An arginine reaches out from a helix at the edge of this binding site, beside a hydrophobic patch and an exposed strand. It belongs to our target, a cytidyltransferase-like domain-containing protein.

Here is the target: MADAKKSRKRKRVGITAGAFDLCHAGHFLMFDEARRACDYLIVCLQEDPSRDRPEKNKPVMTLAERMIILRGIKYIDEIVPYKTERDLYNILRTRKPDIRIIGADWRGKLFTGHDLPIKMHYNSRSHNYSSSALRERVWKEENAKRTKSKKSRRSK

And here is the starting design, a 65-residue minibinder: QNELLEALDPVLEAFSEEDREEFKSIYRSTPSENIIGFSIKDGKLILQYIDENGKEQTREYQELQ

In silico complex, binder last:
């Protein structure tokens, strides 16, 4: 519908949420995909997912560090830090985004805001980058160095 | 209530003391379910909340140059 008095392009607002700890290539691929699905991308930045889901890792990076990193990412228009899944639900209810971006693993599952009338975009997940995999790679590299040092000192 | 604000103190240092104090005052005095959130991008701090009358409010603050 055209407004003859004042015509401003209506931006399609997208929201995605997560901890975005150890921001990696997978996060950038997801943001790129999300930004192609909307004109204005809001990223809800979770302080500590282990607060609501004890099985989740507490982030390695502080909230401030993650905020600083995300502020430098060209795909993101707005960053909203939050604490709890209830906080995220309230953000979704009040901001009423045109599209919600979430990982494909959540398809068919109960996620925060699944009952809200918001169009969904499920990420393609065409890659295997993850914070867990990155943590594992760092640990293996460090452990291998320390194991070699121990064997060299103990050798015969 | 204040844990989120304190965690972001390093980021908020980019704003004037007056603006930080007003932002924190509104955030602290507003029930958590009525905080839509705050955002930082492009040199602005934006607070959105629902006031006691159920009306949506917005406050904007500019980062120091």
């Amino acid at each position: 519908m055209a407004d003859a008095k004042k015509s401003r392009k209506r931006k399609r607002v997208g929201i995605t949420a997560g901890a975005f700890d150890l921001c990696h290539a997978g996060h950038f691929l997801m943001f790129d995909e999300a930004r192609r699905a909307c004109d204005y991308l809001i990223v809800c930045l979770q302080e500590d997912p282990s607060r609501d889901r004890p099985e989740k890792n507490k982030p390695v990076m502080t909230l401030a560090e993650r905020m600083i990193i995300l502020r430098g990412i060209k795909y993101i228009d707005e960053i909203v830090p939050y604490k709890t899944e209830r906080d995220l639900y309230n953000i979704l209810r009040t901001r009423k985004p045109d599209i919600r971006i979430i990982g494909a693993d959540w398809r068919g599952k109960l996620f925060t805001g699944h009952d809200l009338p918001i169009k969904m975009h499920y990420n393609s997940r065409s890659h295997n980058y993850s914070s867990s995999a990155l943590r594992e790679r760092v640990w293996k590299e460090e452990n291998a160095k320390r194991t070699k040092s121990k064997k060299s000192r103990r050798s015969k | 209530q204040n844990e989120l604000l304190e965690a972001l103190d390093p980021v908020l240092e980019a704003f004037s003391e007056e603006d930080r104090e007003e932002f924190k005052s509104i955030y602290r005095s507003t029930p958590s379910e009525n905080i839509i959130g705050f955002s930082i991008k492009d040199g602005k701090l934006i607070l959105q909340y629902i006031d006691e009358n159920g009306k949506e409010q917005t406050r904007e603050y500019q980062e120091l140059q």

Every structure and every verdict on binding here comes from computation, with nothing measured.

At the start, the binder's first helix lays L4, A7, L8, P10 and V11 across target L63, A64, M67 and the stretch from P81 to K83. Its first strand, including F38 through K41, runs along the target's strand, with a backbone hydrogen bond from binder I40 to target I79. That arginine, target R71, forms a salt bridge with binder E63. Each round alters the best design so far, the baseline, and is judged against it.

What happens when V11I adds a carbon to a side chain in the binder's first helix? The substitution is predicted to be deleterious. Valine rests against target A64 and M67, whereas the isoleucine variant cannot be placed on the target with confidence. There may be little spare room here, and V11 stays.

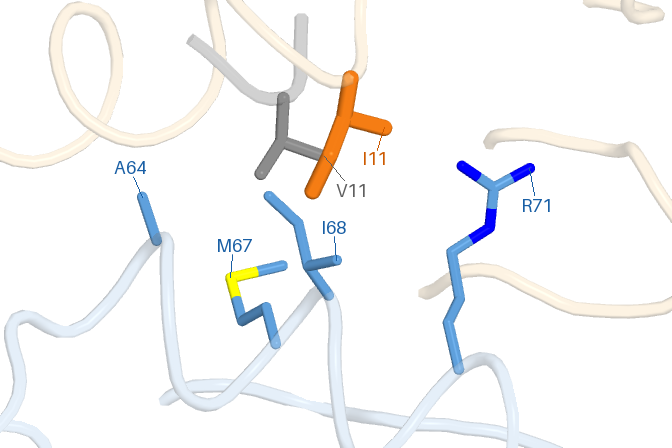
V11I is shown near target A64, M67, I68 and R71, with the old side chain in gray, the new one in orange and the target's residues in blue. These views use one predicted model apiece and draw its polar contacts as dashes; a bond that most other predictions lack is treated as absent in the text.

How about L5V, in the same helix? This is predicted to be strongly beneficial, and it becomes the baseline. Neither leucine nor valine keeps a steady contact with the target, so the contacts do not explain the gain.

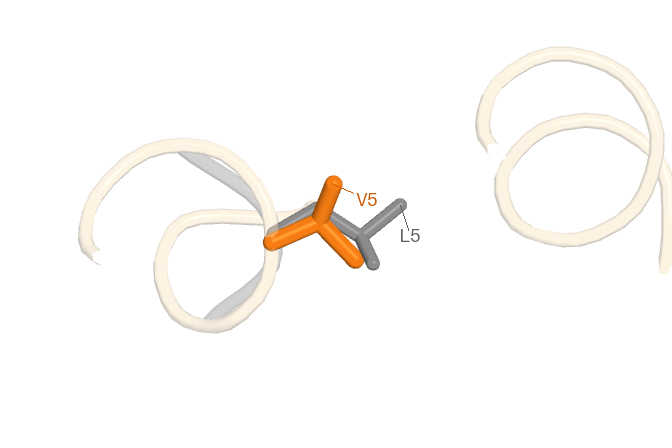
L5V is shown with no target residue near enough to draw.

Does the same exchange one position earlier, L4V, behave alike? It is predicted to be strongly deleterious. Binder L4 lies against target P81, Y82 and K83, and with valine no reliable bound arrangement emerges. A shorter side chain probably cannot span that surface, so L4 remains.

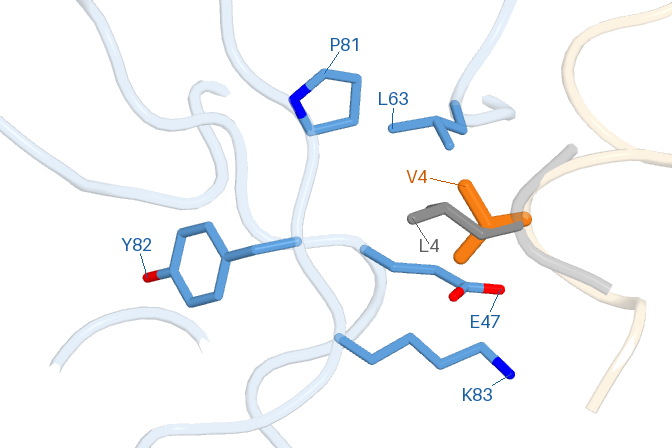
L4V is shown with target E47, L63, P81, Y82 and K83.

What does F15W do in a loop of the binder? Tryptophan is predicted to be beneficial and is carried forward. Phenylalanine has no lasting contact with the target, while the larger indole just grazes target R71. Aromatic rings pair well with arginine's flat, charged end, which may contribute, although the contact is faint.

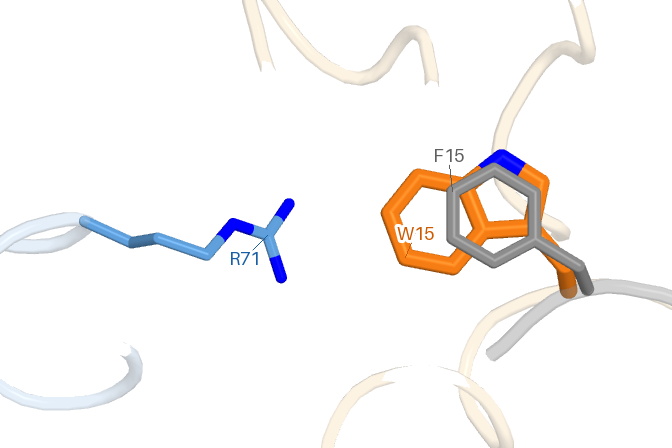
F15W is shown beside target R71.

And if that ring changes again, with W15Y? The round is predicted to be deleterious, so the baseline keeps W15. The light touch on target R71 disappears, and tyrosine finds no steady partner. Like phenylalanine, it has a single ring, which seems to lack tryptophan's reach.

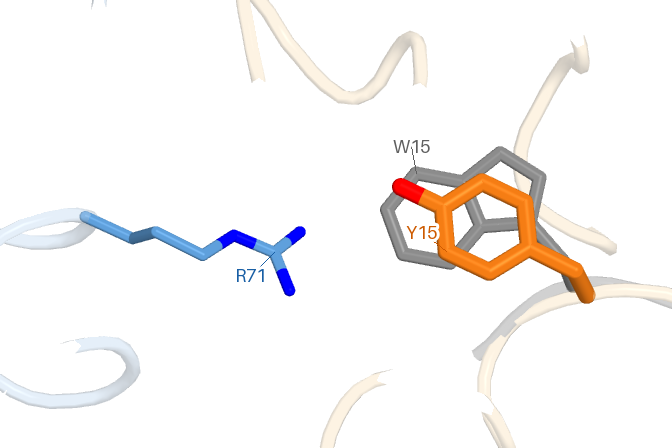
W15Y is shown beside target R71.

Back on the binder's helix, what follows from A7F? The prediction is strongly deleterious, and alanine stays. A7 sits against target L63, but phenylalanine only brushes target A64. Binder L4 also loses target Y82, and binder L8 loses target P81, suggesting that the bulky ring pushes the helix out of its seat.

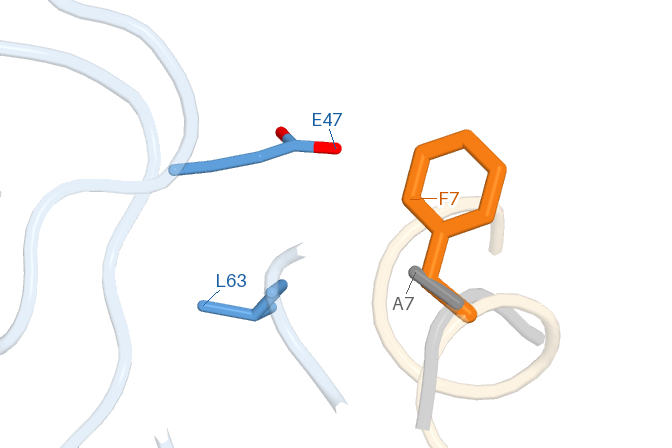
A7F is shown with target E47 and L63.

How does the binder's first strand respond to F38S? This substitution is predicted to be strongly deleterious and is dropped. F38 leans on target P81, a familiar pairing of an aromatic face with a proline ring. Serine offers almost no nonpolar surface, which may be why the variant has no convincing placement.

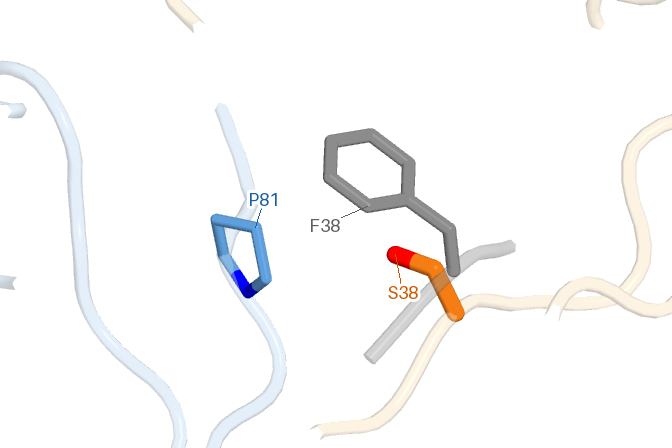
F38S is shown near target P81, with the variant laid onto the earlier design's pose.

What comes of I40F+K55E+E60V, all in the binder's strands? Together they are predicted to be beneficial, and all three enter the baseline. Like isoleucine before it, F40 contacts target M67 and R71 and keeps the backbone hydrogen bond to target I79. Binder W15 now settles more fully against R71. Binder positions 55 and 60 make no steady target contact before or after. The new ring is a tempting explanation, but this round alone cannot divide the credit.

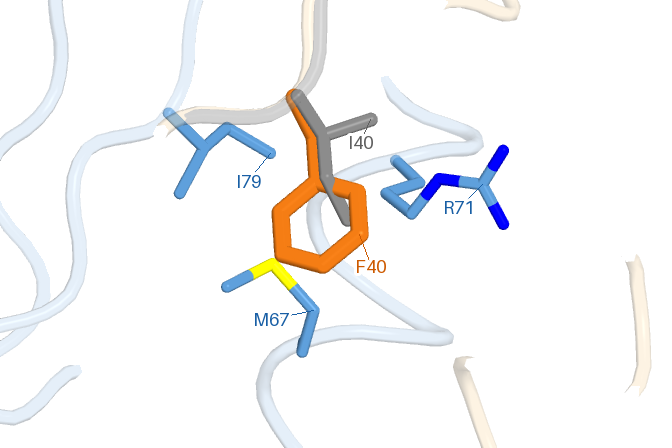
I40F is shown with target M67, R71 and I79.

Where does A7Y+W15N+F40M take us? The combination is predicted to be strongly deleterious, and the baseline stands. It changes the binder residues that meet target L63, M67 and R71, and no dependable complex results. Tyrosine may crowd position 7 as phenylalanine seems to, but its effect cannot be separated from the removal of two aromatic side chains.

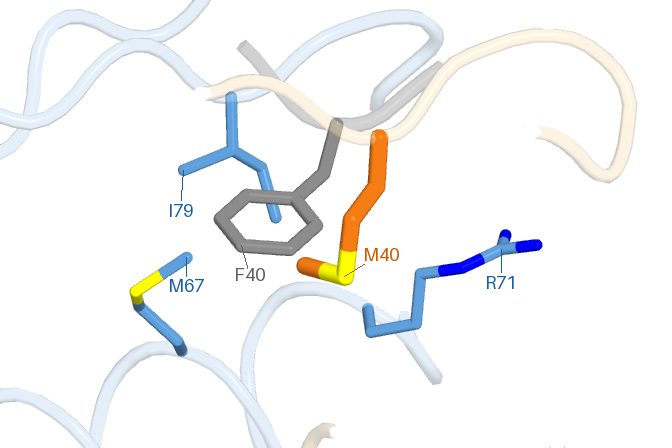
F40M is shown with target M67, R71 and I79.

What would you expect from L4Q+F38L+E63M? This set is predicted to be strongly deleterious and is discarded. Binder Q4 hydrogen bonds to target E47 and still meets K83, but gives up leucine's contacts with target L63, P81 and Y82. Binder L38 still touches P81, and binder M63 lies against target R71 without the salt bridge. Elsewhere, binder F40 gains P81, while binder L8 loses target M67 and P81, and binder E3 loses its salt bridge to K83. Lost hydrophobic contact and lost charge pairing could both matter.

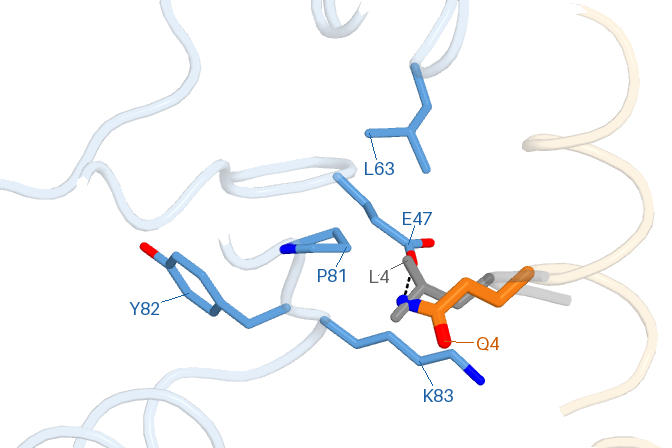
L4Q is shown with target E47, L63, P81, Y82 and K83.

What does F40M do by itself? It is predicted to be deleterious, so F40 is retained. Methionine reaches the same target residues, M67 and R71, and the backbone bond to I79 survives. Since the partners are unchanged, we can only infer that a rigid, flat ring fits them better than a flexible chain.

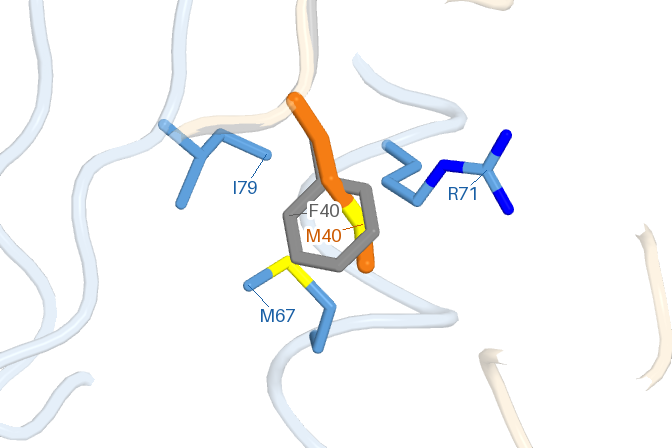
F40M is shown among target M67, R71 and I79.

How does V11I+W15E+F40L fare? A strongly deleterious effect is predicted, and none of the three is kept. In the baseline, binder V11 nestles against target A64, M67 and I68, while binder W15 and F40 both meet target R71. The variant's position on the target is uncertain. Glutamate could in principle pair with arginine, but nothing here shows that, and V11I is already unfavorable in its own round.

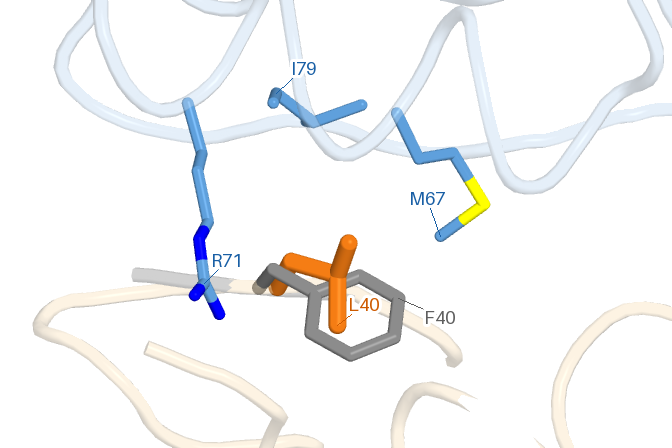
F40L is shown with target M67, R71 and I79.

What if S39L makes the binder's first strand more hydrophobic? The change is predicted to be strongly deleterious, and serine stays. Leucine still touches target E78 and V80, but cannot make serine's hydrogen bond to E78, and binder K41 loses its contact with E78 too. A small hydroxyl probably suits this acidic neighbor better than a bulky hydrocarbon does.

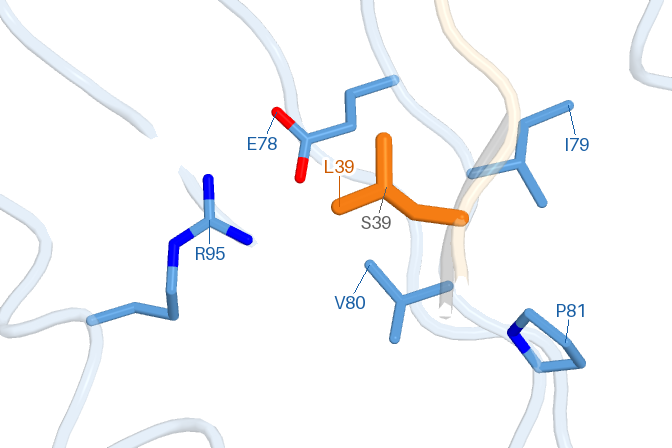
S39L is shown with target E78, I79, V80, P81 and R95.

And F40L on its own? Leucine is predicted to be deleterious, leaving the baseline as it is. The contacts with target M67 and R71 persist, as does the backbone bond to I79. Leucine and methionine both fall short of phenylalanine, which suggests that the ring's shape or aromatic face offers something beyond hydrophobicity.

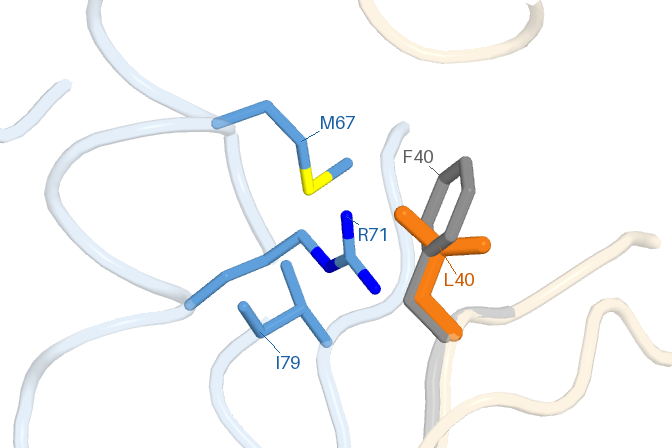
F40L is shown among target M67, R71 and I79.

What is the effect of A7K+L8Y+F40Y? The round is predicted to be strongly deleterious and is set aside. Binder A7 and L8 normally share target L63, with L8 also reaching M67 and P81, but the variant yields no trustworthy arrangement. Larger, more polar side chains may fit this patch poorly. We cannot tell how tyrosine at binder position 40 would do alone.

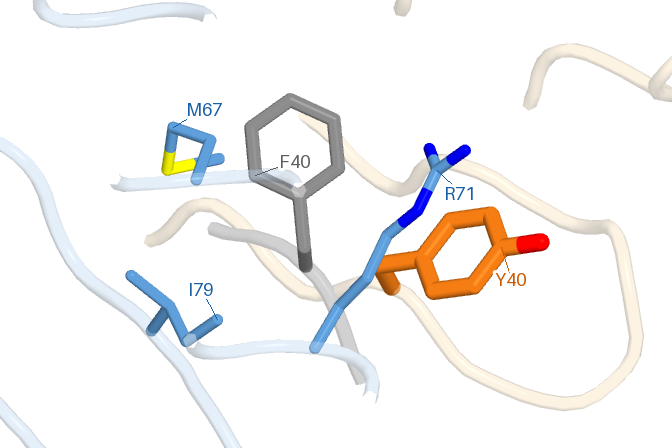
F40Y is shown with target M67, R71 and I79.

What about F38S+F40V+E63L? These substitutions are predicted to be strongly deleterious, and the baseline is unchanged. They remove the ring on target P81, the ring on target M67 and R71, and the charge that pairs with R71. The binder can no longer be positioned reliably. F38S does that alone, so we learn little about the other two.

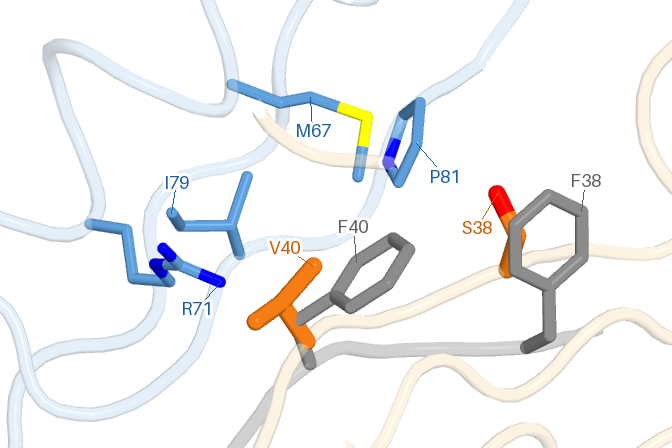
F40V and F38S are shown with target M67, R71, I79 and P81.

How does the binder's helix take L8W? Tryptophan here is predicted to be strongly deleterious, so L8 remains. It keeps leucine's contacts with target L63, M67 and P81 and adds A64. Yet binder E3 loses its salt bridge to target K83, binder L4 loses target Y82, and binder A7 loses target L63. The large ring apparently gains its contact by displacing its neighbors.

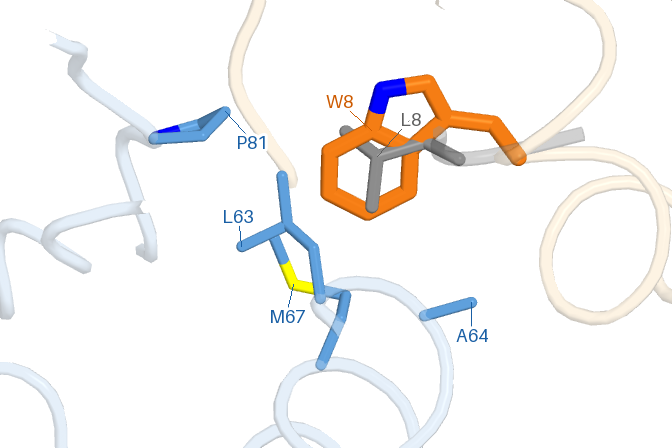
L8W is shown with target L63, A64, M67 and P81.

The best design overall carries L5V+F15W+I40F+K55E+E60V, a set predicted to be strongly beneficial relative to the start, and its interface is modelled with confidence.

Its sequence is: QNELVEALDPVLEAWSEEDREEFKSIYRSTPSENIIGFSFKDGKLILQYIDENGEEQTRVYQELQ

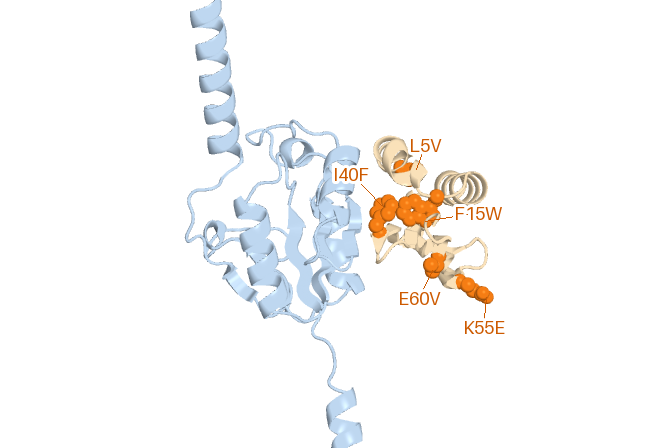
The whole final complex is shown with the target in pale blue, the binder in pale orange and the side chains that differ from the start as orange spheres.

So what does this target want from a binder? The predictions favor a closely fitted hydrophobic helix face over target L63, A64, M67 and P81, with leucines at binder positions 4 and 8, a small alanine at 7 and valine at 11. Along the binder's strand, they favor phenylalanine at 38 against target P81, serine at 39 to hydrogen bond with target E78, and phenylalanine at 40 against target M67 and R71, its backbone paired with target I79. Tryptophan at binder position 15 adds another aromatic contact to R71. The best model also keeps salt bridges from binder E63 to R71 and from binder E3 to target K83, though neither is tested alone, and valine is favored at binder position 5 for reasons the contacts do not reveal.

The predictions argue against extra bulk at binder positions 7, 8 and 11, against shortening L4, against giving up the rings at 38 and 40 or shrinking the one at 15, and against trading the hydroxyl at 39 for a larger hydrophobic side chain.